The target is an excisionase family DNA-binding protein from Actinomycetes, possibly just one domain of it. The site combines helical surface with neighbouring loops, and the binder is an antibody Fv.

Target sequence: MTDATDAIDTEPWSRERIAALGPTTDVPTAASVLGIGAWTVYELIRRNEWDSTRVLRLGRRIRIPTQDLVRLLYALPVDEAPVVSAATTV

Starting design: VH: EVQLVESGPSLVKPSQTLSLTCSVTGDSIIGRVWNWIRKFPGNKLEFMGYILSARLILYKPSLKSRISITRDTSKNQYFLQLNSVTAEDTATYYCARNRRMPGFDSQAMDYWGQGTSVTVSS VL: DIQMTQTTSSLSASLGDGITISCRASQDIDNALNWYQQKPDGTVKLLIYYASNLQSGVPSRFSGSGSGTDYSLTISNLEQEDIATYFCQQSWFAVPTFGGGTKLEIK

Predicted starting complex, target first:
Amino acid sequence: MTDATDAIDTEPWSRERIAALGPTTDVPTAASVLGIGAWTVYELIRRNEWDSTRVLRLGRRIRIPTQDLVRLLYALPVDEAPVVSAATTV
Amino acid sequence: EVQLVESGPSLVKPSQTLSLTCSVTGDSIIGRVWNWIRKFPGNKLEFMGYILSARLILYKPSLKSRISITRDTSKNQYFLQLNSVTAEDTATYYCARNRRMPGFDSQAMDYWGQGTSVTVSS
Amino acid sequence: DIQMTQTTSSLSASLGDGITISCRASQDIDNALNWYQQKPDGTVKLLIYYASNLQSGVPSRFSGSGSGTDYSLTISNLEQEDIATYFCQQSWFAVPTFGGGTKLEIK
Repeated sequence: MTDATDAIDTEPWSRERIAALGPTTDVPTAASVLGIGAWTVYELIRRNEWDSTRVLRLGRRIRIPTQDLVRLLYALPVDEAPVVSAATTV
Repeated sequence: EVQLVESGPSLVKPSQTLSLTCSVTGDSIIGRVWNWIRKFPGNKLEFMGYILSARLILYKPSLKSRISITRDTSKNQYFLQLNSVTAEDTATYYCARNRRMPGFDSQAMDYWGQGTSVTVSS
Repeated sequence: DIQMTQTTSSLSASLGDGITISCRASQDIDNALNWYQQKPDGTVKLLIYYASNLQSGVPSRFSGSGSGTDYSLTISNLEQEDIATYFCQQSWFAVPTFGGGTKLEIK
């Protein structure tokens, strides 16, 4: 049981908590931050279909930059393709 | 209180596109994962896909060729399009939010809409 | 796809009784098992997440247990409001999958 895992179990992932992970984190933690399954992230990386964040390979370890997680969660409208109102179906 | 409300047509003809809207109140859609799930006659539930943002969308593989999930953050809404529908797409469609809590349960869905019934028929 | 099996499709019980609903996964899902309640009016609520954690606002008479491939939802001291269909759902693998549901009726 890690101290970071214990502290995280009872509180929402805030910007501050994500930053406290350090500059990178592992895939299970990244998946928890994003609210998705870790196997989803691993599977998409294996199939070369994960383009949501950078992927840092350190030997056999996979690391995800924490700033990419923050950007993915809280992207400003300018960082994301605008949702075109005319493309919204009725 | 967080509320999700599905809206869209209740009857769609075969080969047409089913388009549904989930309107969210009491929470921002930014920073969370939002799901589409359907329940077939006979009570079988099927996950269809989810969206976190334009850069993170997951589709069930069997639907990938004809499904699209998008969002409009200014309206606090997200959308489902399902192309080339058949009678097999007749179901009640639900939108649902993932829990965003640290730990082991990232894909538990803590708020659901009431569902909207869609019939695909000539 | 991971199959989730709820072998009991329907249960009848009396007010005040306890019941247990079973759910089996076709592969080990490492406690990534959630339970939902769908009331007759269609309302869906999360009851239990990660096998045994009680969702906020859910009465303590609901509990979850299990590991590996075998999981259970227990409802003690049944009340009229517990009339519903109960679904298990795995969230270990990329595509979440649901059990077929167990309908609870109270006599």

All structures and binding outcomes here are computed, and none has been measured. H: and L: mark the heavy and light chains, each numbered sequentially; target residues have no prefix. Each round mutates the template, the best design so far, and is compared with it.

## Round 1

Are H:M101I, H:P102F and L:W92Y together beneficial, detrimental or neutral?

Prediction: Strongly detrimental. In CDR-H3 of the template, H:P102 packs against D9, E11, W13 and R17, and H:M101 grazes the same area. L:W92 brushes W39. The variant has no reliable pose, so the cause is unclear, though phenylalanine may be too bulky for the proline's place.

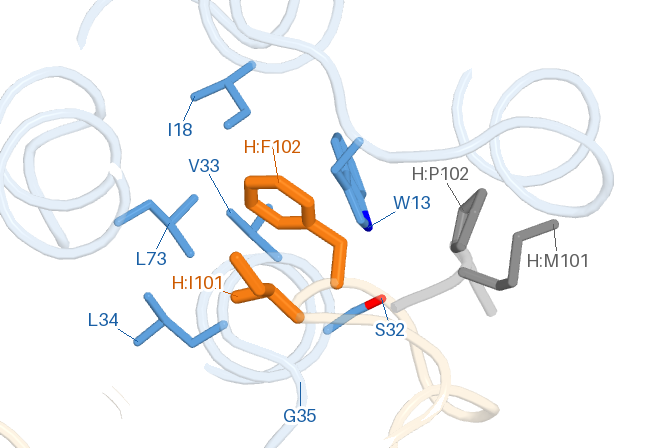
H:P102F and H:M101I laid onto the template's pose near W13 and S32, with old side chains gray, new ones orange and target residues blue. Only one of the repeated predictions is pictured each time, with dashes for its possible hydrogen bonds; some don't hold up in repeat predictions, and the text doesn't count them.

## Round 2

Do H:R99K, H:M101L and H:S106D make a better, worse or equivalent binder?

Prediction: A worse binder. H:K99 loses the arginine's faint contact with G35, H:L101 skims only D9, and position H:106 remains without steady contact. The pose shifts and H:G31 loses its backbone hydrogen bond to L73, which may explain the decline.

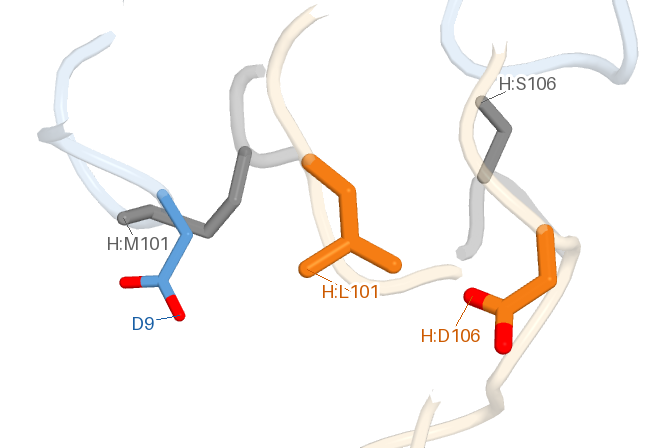
H:M101L and H:S106D with D9, the old binder laid onto the new pose.

## Round 3

Would H:G31P and H:F104Y be worth keeping?

Prediction: Yes, binding improves, and both enter the template. In CDR-H1, proline trades the glycine's backbone hydrogen bond to L73 for packing against L73 and Y74, a plausible fit for its nonpolar ring. Neither aromatic at H:104 makes steady contact. H:R99 also gains a salt bridge with D9, so the credit cannot be assigned.

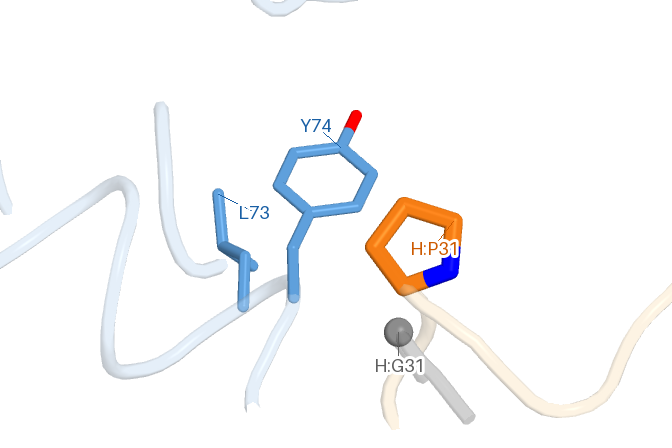
H:G31P beside L73 and Y74.

## Round 4

Is there any binding penalty from H:R100Y and H:Q107E?

Prediction: None; they are a bonus, and both are kept. H:R100 hydrogen-bonds to the backbone of W13 and V33, whereas in the shifted pose H:Y100 lies against T10, E11, P12 and G35. H:E107 retains the glutamine's packing on I36 and adds hydrogen bonds to T40 and the G37 backbone. These gains apparently outweigh losing the salt bridge between H:R99 and D9.

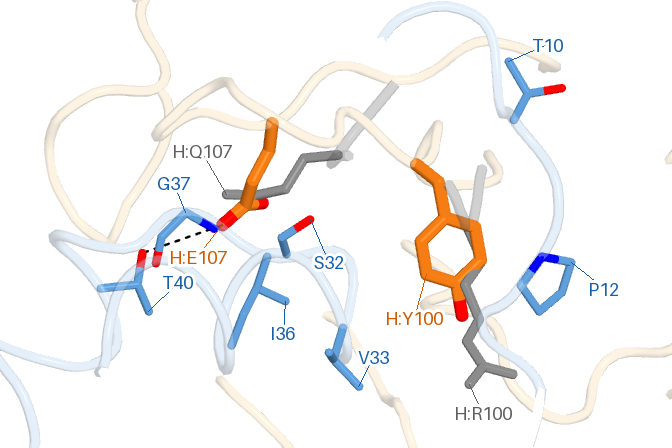
H:R100Y and H:Q107E with T10, P12, I36, G37 and T40.

## Round 5

What happens to binding with H:L52K and H:Y100I?

Prediction: It likely falls sharply, and no dependable pose emerges. H:L52, in CDR-H2, rests on L34, L72 and L73, a hydrophobic patch where a lysine's charge would probably be costly. Isoleucine also removes the ring that covers T10 to P12. Either could be responsible.

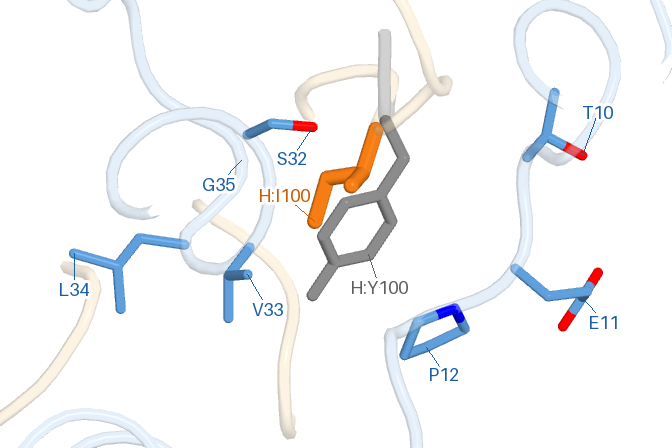
H:Y100I laid onto the template's pose near T10, E11, P12 and G35.

## Round 6

Which label fits H:S53I with L:A94Y: beneficial, detrimental or neutral?

Prediction: Highly detrimental. In the template, H:S53 lightly touches L72 and E80, and L:A94 of CDR-L3 sits against T40. Both replacements are much larger, so crowding is plausible, but the variant's pose is too uncertain to show it.

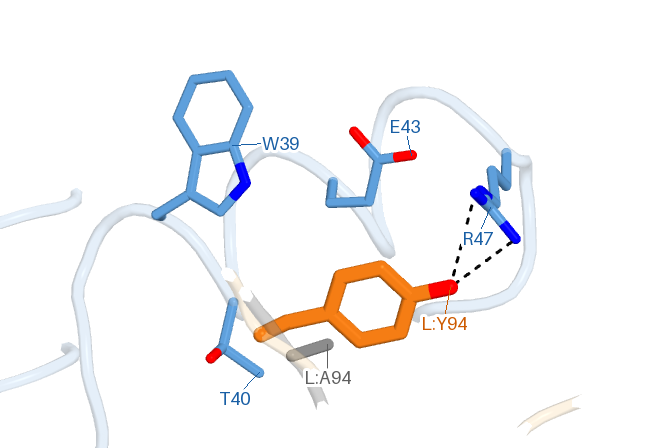
L:A94Y near W39, T40, E43 and R47.

## Round 7

Is the H:S53M, H:A54E, L:A94G variant better, worse or equivalent?

Prediction: Far worse, with no trustworthy pose. H:A54 packs against E80, so a glutamate there could bring like charges together. Methionine adds bulk near L72, while glycine removes the methyl group that meets T40.

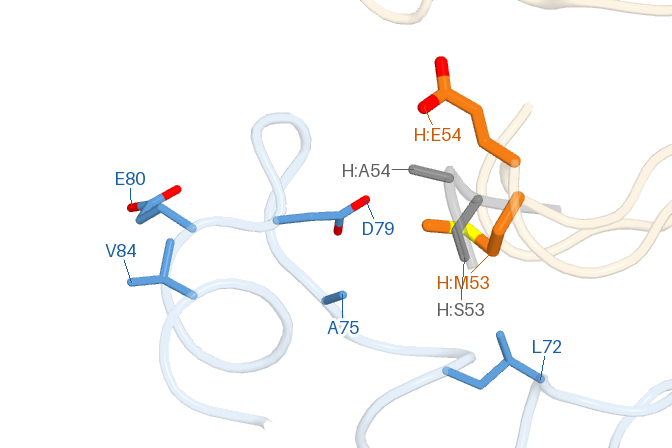
H:A54E and H:S53M near L72, D79 and E80.

## Round 8

If H:S53N and L:A94G were adopted, would binding benefit?

Prediction: Not especially; it barely changes, and the template stays. H:N53 gains a hydrogen bond to the L72 backbone, but H:L52 loses L34, H:L56 loses L72, and L:G94 only grazes T40. Since L:A94G is tolerated here, the heavy-chain mutations are the likelier problem in round 7.

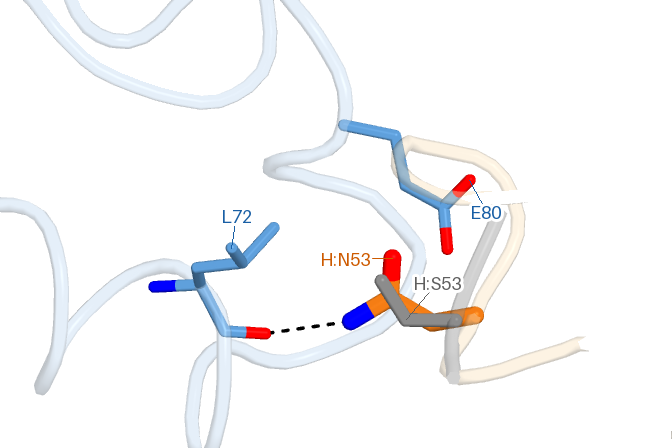
H:S53N beside L72 and E80.

## Round 9

Do H:I57F and H:P102M carry a binding penalty?

Prediction: Yes, a large one. Methionine packs on D9 as proline does, and H:57 has no steady contact before or after. The damage appears elsewhere: H:V33 leaves I36, and H:E107 loses its packing on G37 and its bond to T40. The mutated residues' own contacts do not explain this.

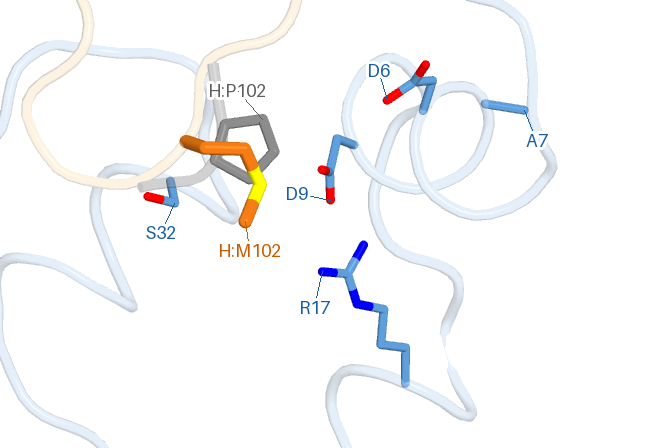
H:P102M near D9, R17 and S32.

## Round 10

How does binding respond to H:V33H and H:R55F?

Prediction: It likely drops steeply, leaving no credible pose. Histidine is larger and more polar than H:V33, which fits against I36. H:R55 bonds to S52 through its backbone and packs on E80 and V83. Phenylalanine would remove repulsion from nearby R71, but also a charge that may suit E80.

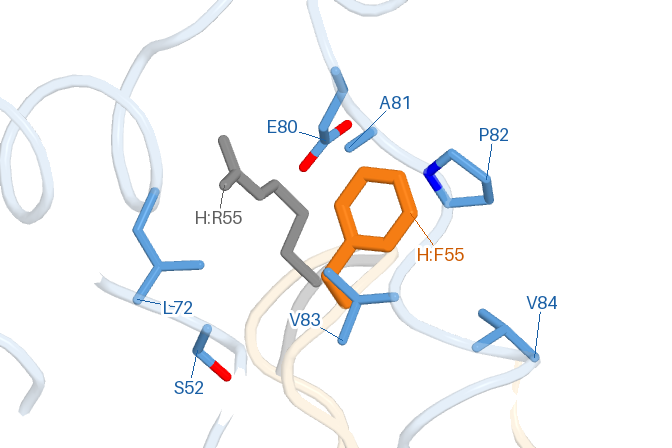
H:R55F laid onto the template's pose near S52, E80 and V83.

## Round 11

Would you call H:P102E with H:G103S beneficial, detrimental or neutral?

Prediction: Beneficial, and both join the template. Where proline packs on D9, H:E102 forms a salt bridge with R17 and a backbone hydrogen bond to S32. H:S103, like the glycine, makes only light contact. The pose shifts, and H:M101 gains a backbone bond to W13. Charge pairing may supply what phenylalanine and methionine at H:102 cannot, although none is tested alone.

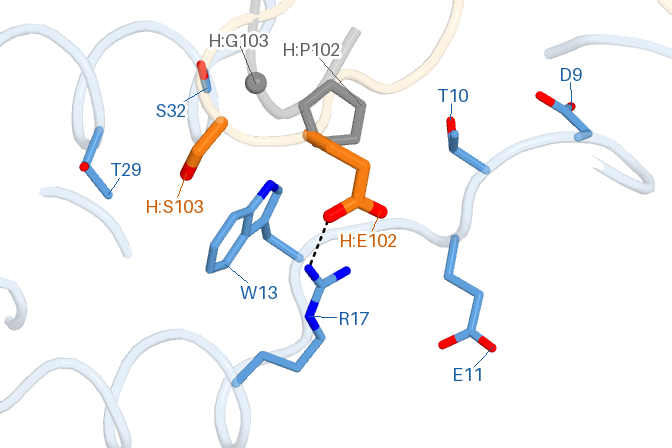
H:P102E and H:G103S with W13, R17, T29 and S32.

## Round 12

Evaluate H:Y59N, H:R99S and L:F93L: better, worse or equivalent?

Prediction: A much worse binder. H:59 loses faint contacts with the target's tail, and H:99 with T10, while L:L93 still packs on W39. In the shifted pose, H:V33 leaves G35 and H:M101 loses its hold on W13 and S32. The longer original side chains may help position the loops.

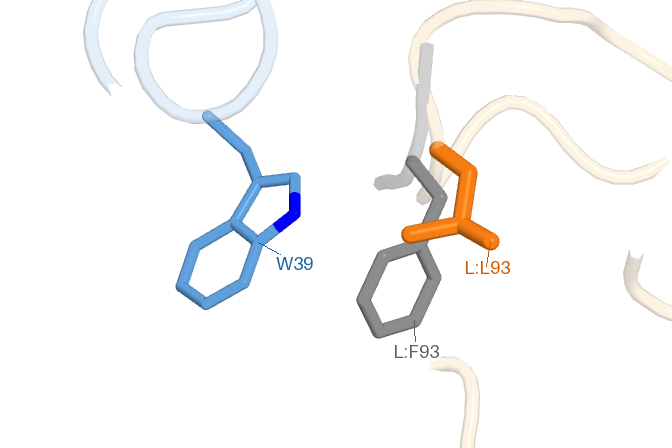
L:F93L beside W39.

## Round 13

Are H:Y50L, L:A32Y and L:W92S worth adopting?

Prediction: Yes, binding improves, and all three are carried forward. H:L50 packs on I36 as the tyrosine does, L:32 still has no steady contact, and L:92 still just brushes W39. The gains lie elsewhere: H:P31 meets P12, H:L58 meets L44, and H:Y104 meets D26. Smaller side chains at H:50 and L:92 may let the surfaces settle closer.

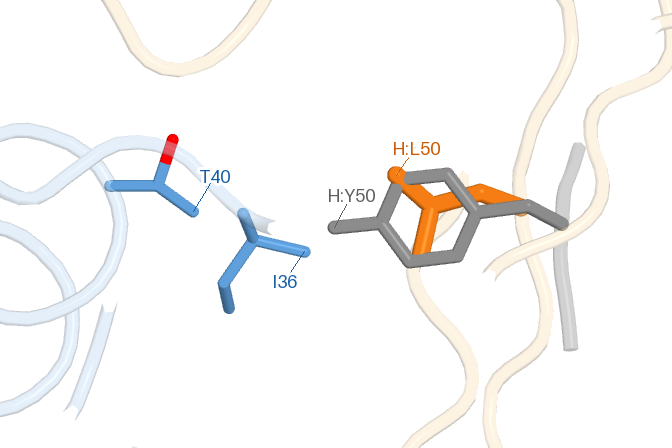
H:Y50L near I36 and T40.

## Round 14

Any cost to binding from H:P31F and H:V33T?

Prediction: Yes, a heavy one. H:P31 contacts P12, L73 and Y74, whereas phenylalanine reaches only Y74. Threonine exchanges the valine's packing on G35 and I36 for a hydrogen bond to the L34 backbone, and H:Y100 loses its bond to T10. Compact nonpolar residues seem to fit better here.

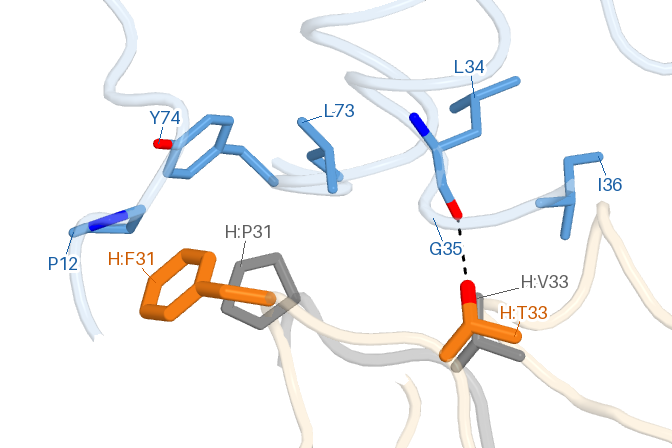
H:P31F and H:V33T among P12, L34, G35, I36, L73 and Y74.

## Round 15

What happens to binding in the H:Y100K, L:S56T variant?

Prediction: It likely goes down. Lysine packs on D9 and P12 but gives up the contacts with T10 and E11, forming no salt bridge despite its acidic neighbours. In CDR-L2, L:T56 loses the serine's packing and hydrogen bond with A7. Both losses could contribute.

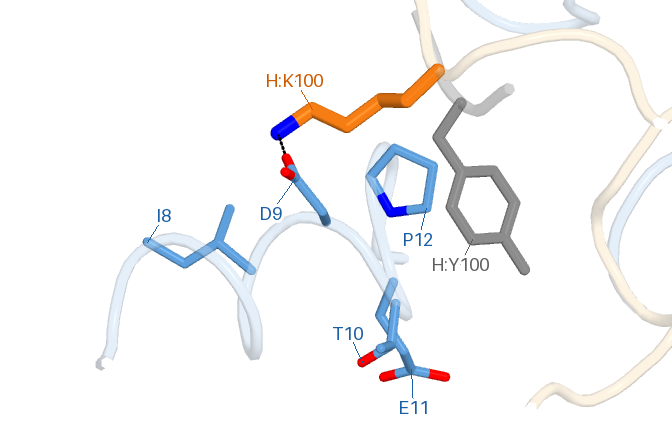
H:Y100K beside the target loop from I8 to P12.

## What the target wants

The best design comes from round 13 and combines the mutations of rounds 3, 4, 11 and 13. It has a confidently modelled interface and is predicted to bind far better than the start.

Final design: VH: EVQLVESGPSLVKPSQTLSLTCSVTGDSIIPRVWNWIRKFPGNKLEFMGLILSARLILYKPSLKSRISITRDTSKNQYFLQLNSVTAEDTATYYCARNRYMESYDSEAMDYWGQGTSVTVSS VL: DIQMTQTTSSLSASLGDGITISCRASQDIDNYLNWYQQKPDGTVKLLIYYASNLQSGVPSRFSGSGSGTDYSLTISNLEQEDIATYFCQQSSFAVPTFGGGTKLEIK

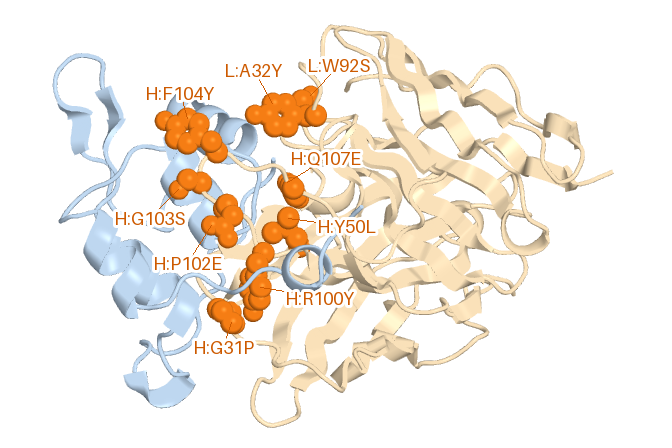
The whole final complex, with the target pale blue, the binder pale orange and side chains that differ from the start as orange spheres.

The predictions favor compact nonpolar residues over the hydrophobic surface: H:P31 on P12, L73 and Y74, H:V33 and H:L50 on I36, and H:L52 on L34 and L73. Nearby, H:L56 covers W50 and H:L58 covers L44.

In CDR-H3, they favor an aromatic H:Y100 along T10 to P12, H:M101 against S32, G35 and I36, and an acidic H:E102 opposite R17. Hydrogen bonds link H:Y104 to D26, H:N98 and H:E107 to the backbone at G35 and G37, and the loop's own backbone to S32. The light chain adds L:S56 at A7, L:F93 at W39 and a small L:94 at T40.

They argue against charge at H:52, polar residues at H:33, an acid facing E80, and bulky hydrophobic residues at H:31, H:53, H:102 or L:94. Because every round combines mutations, these preferences for individual positions remain inferences.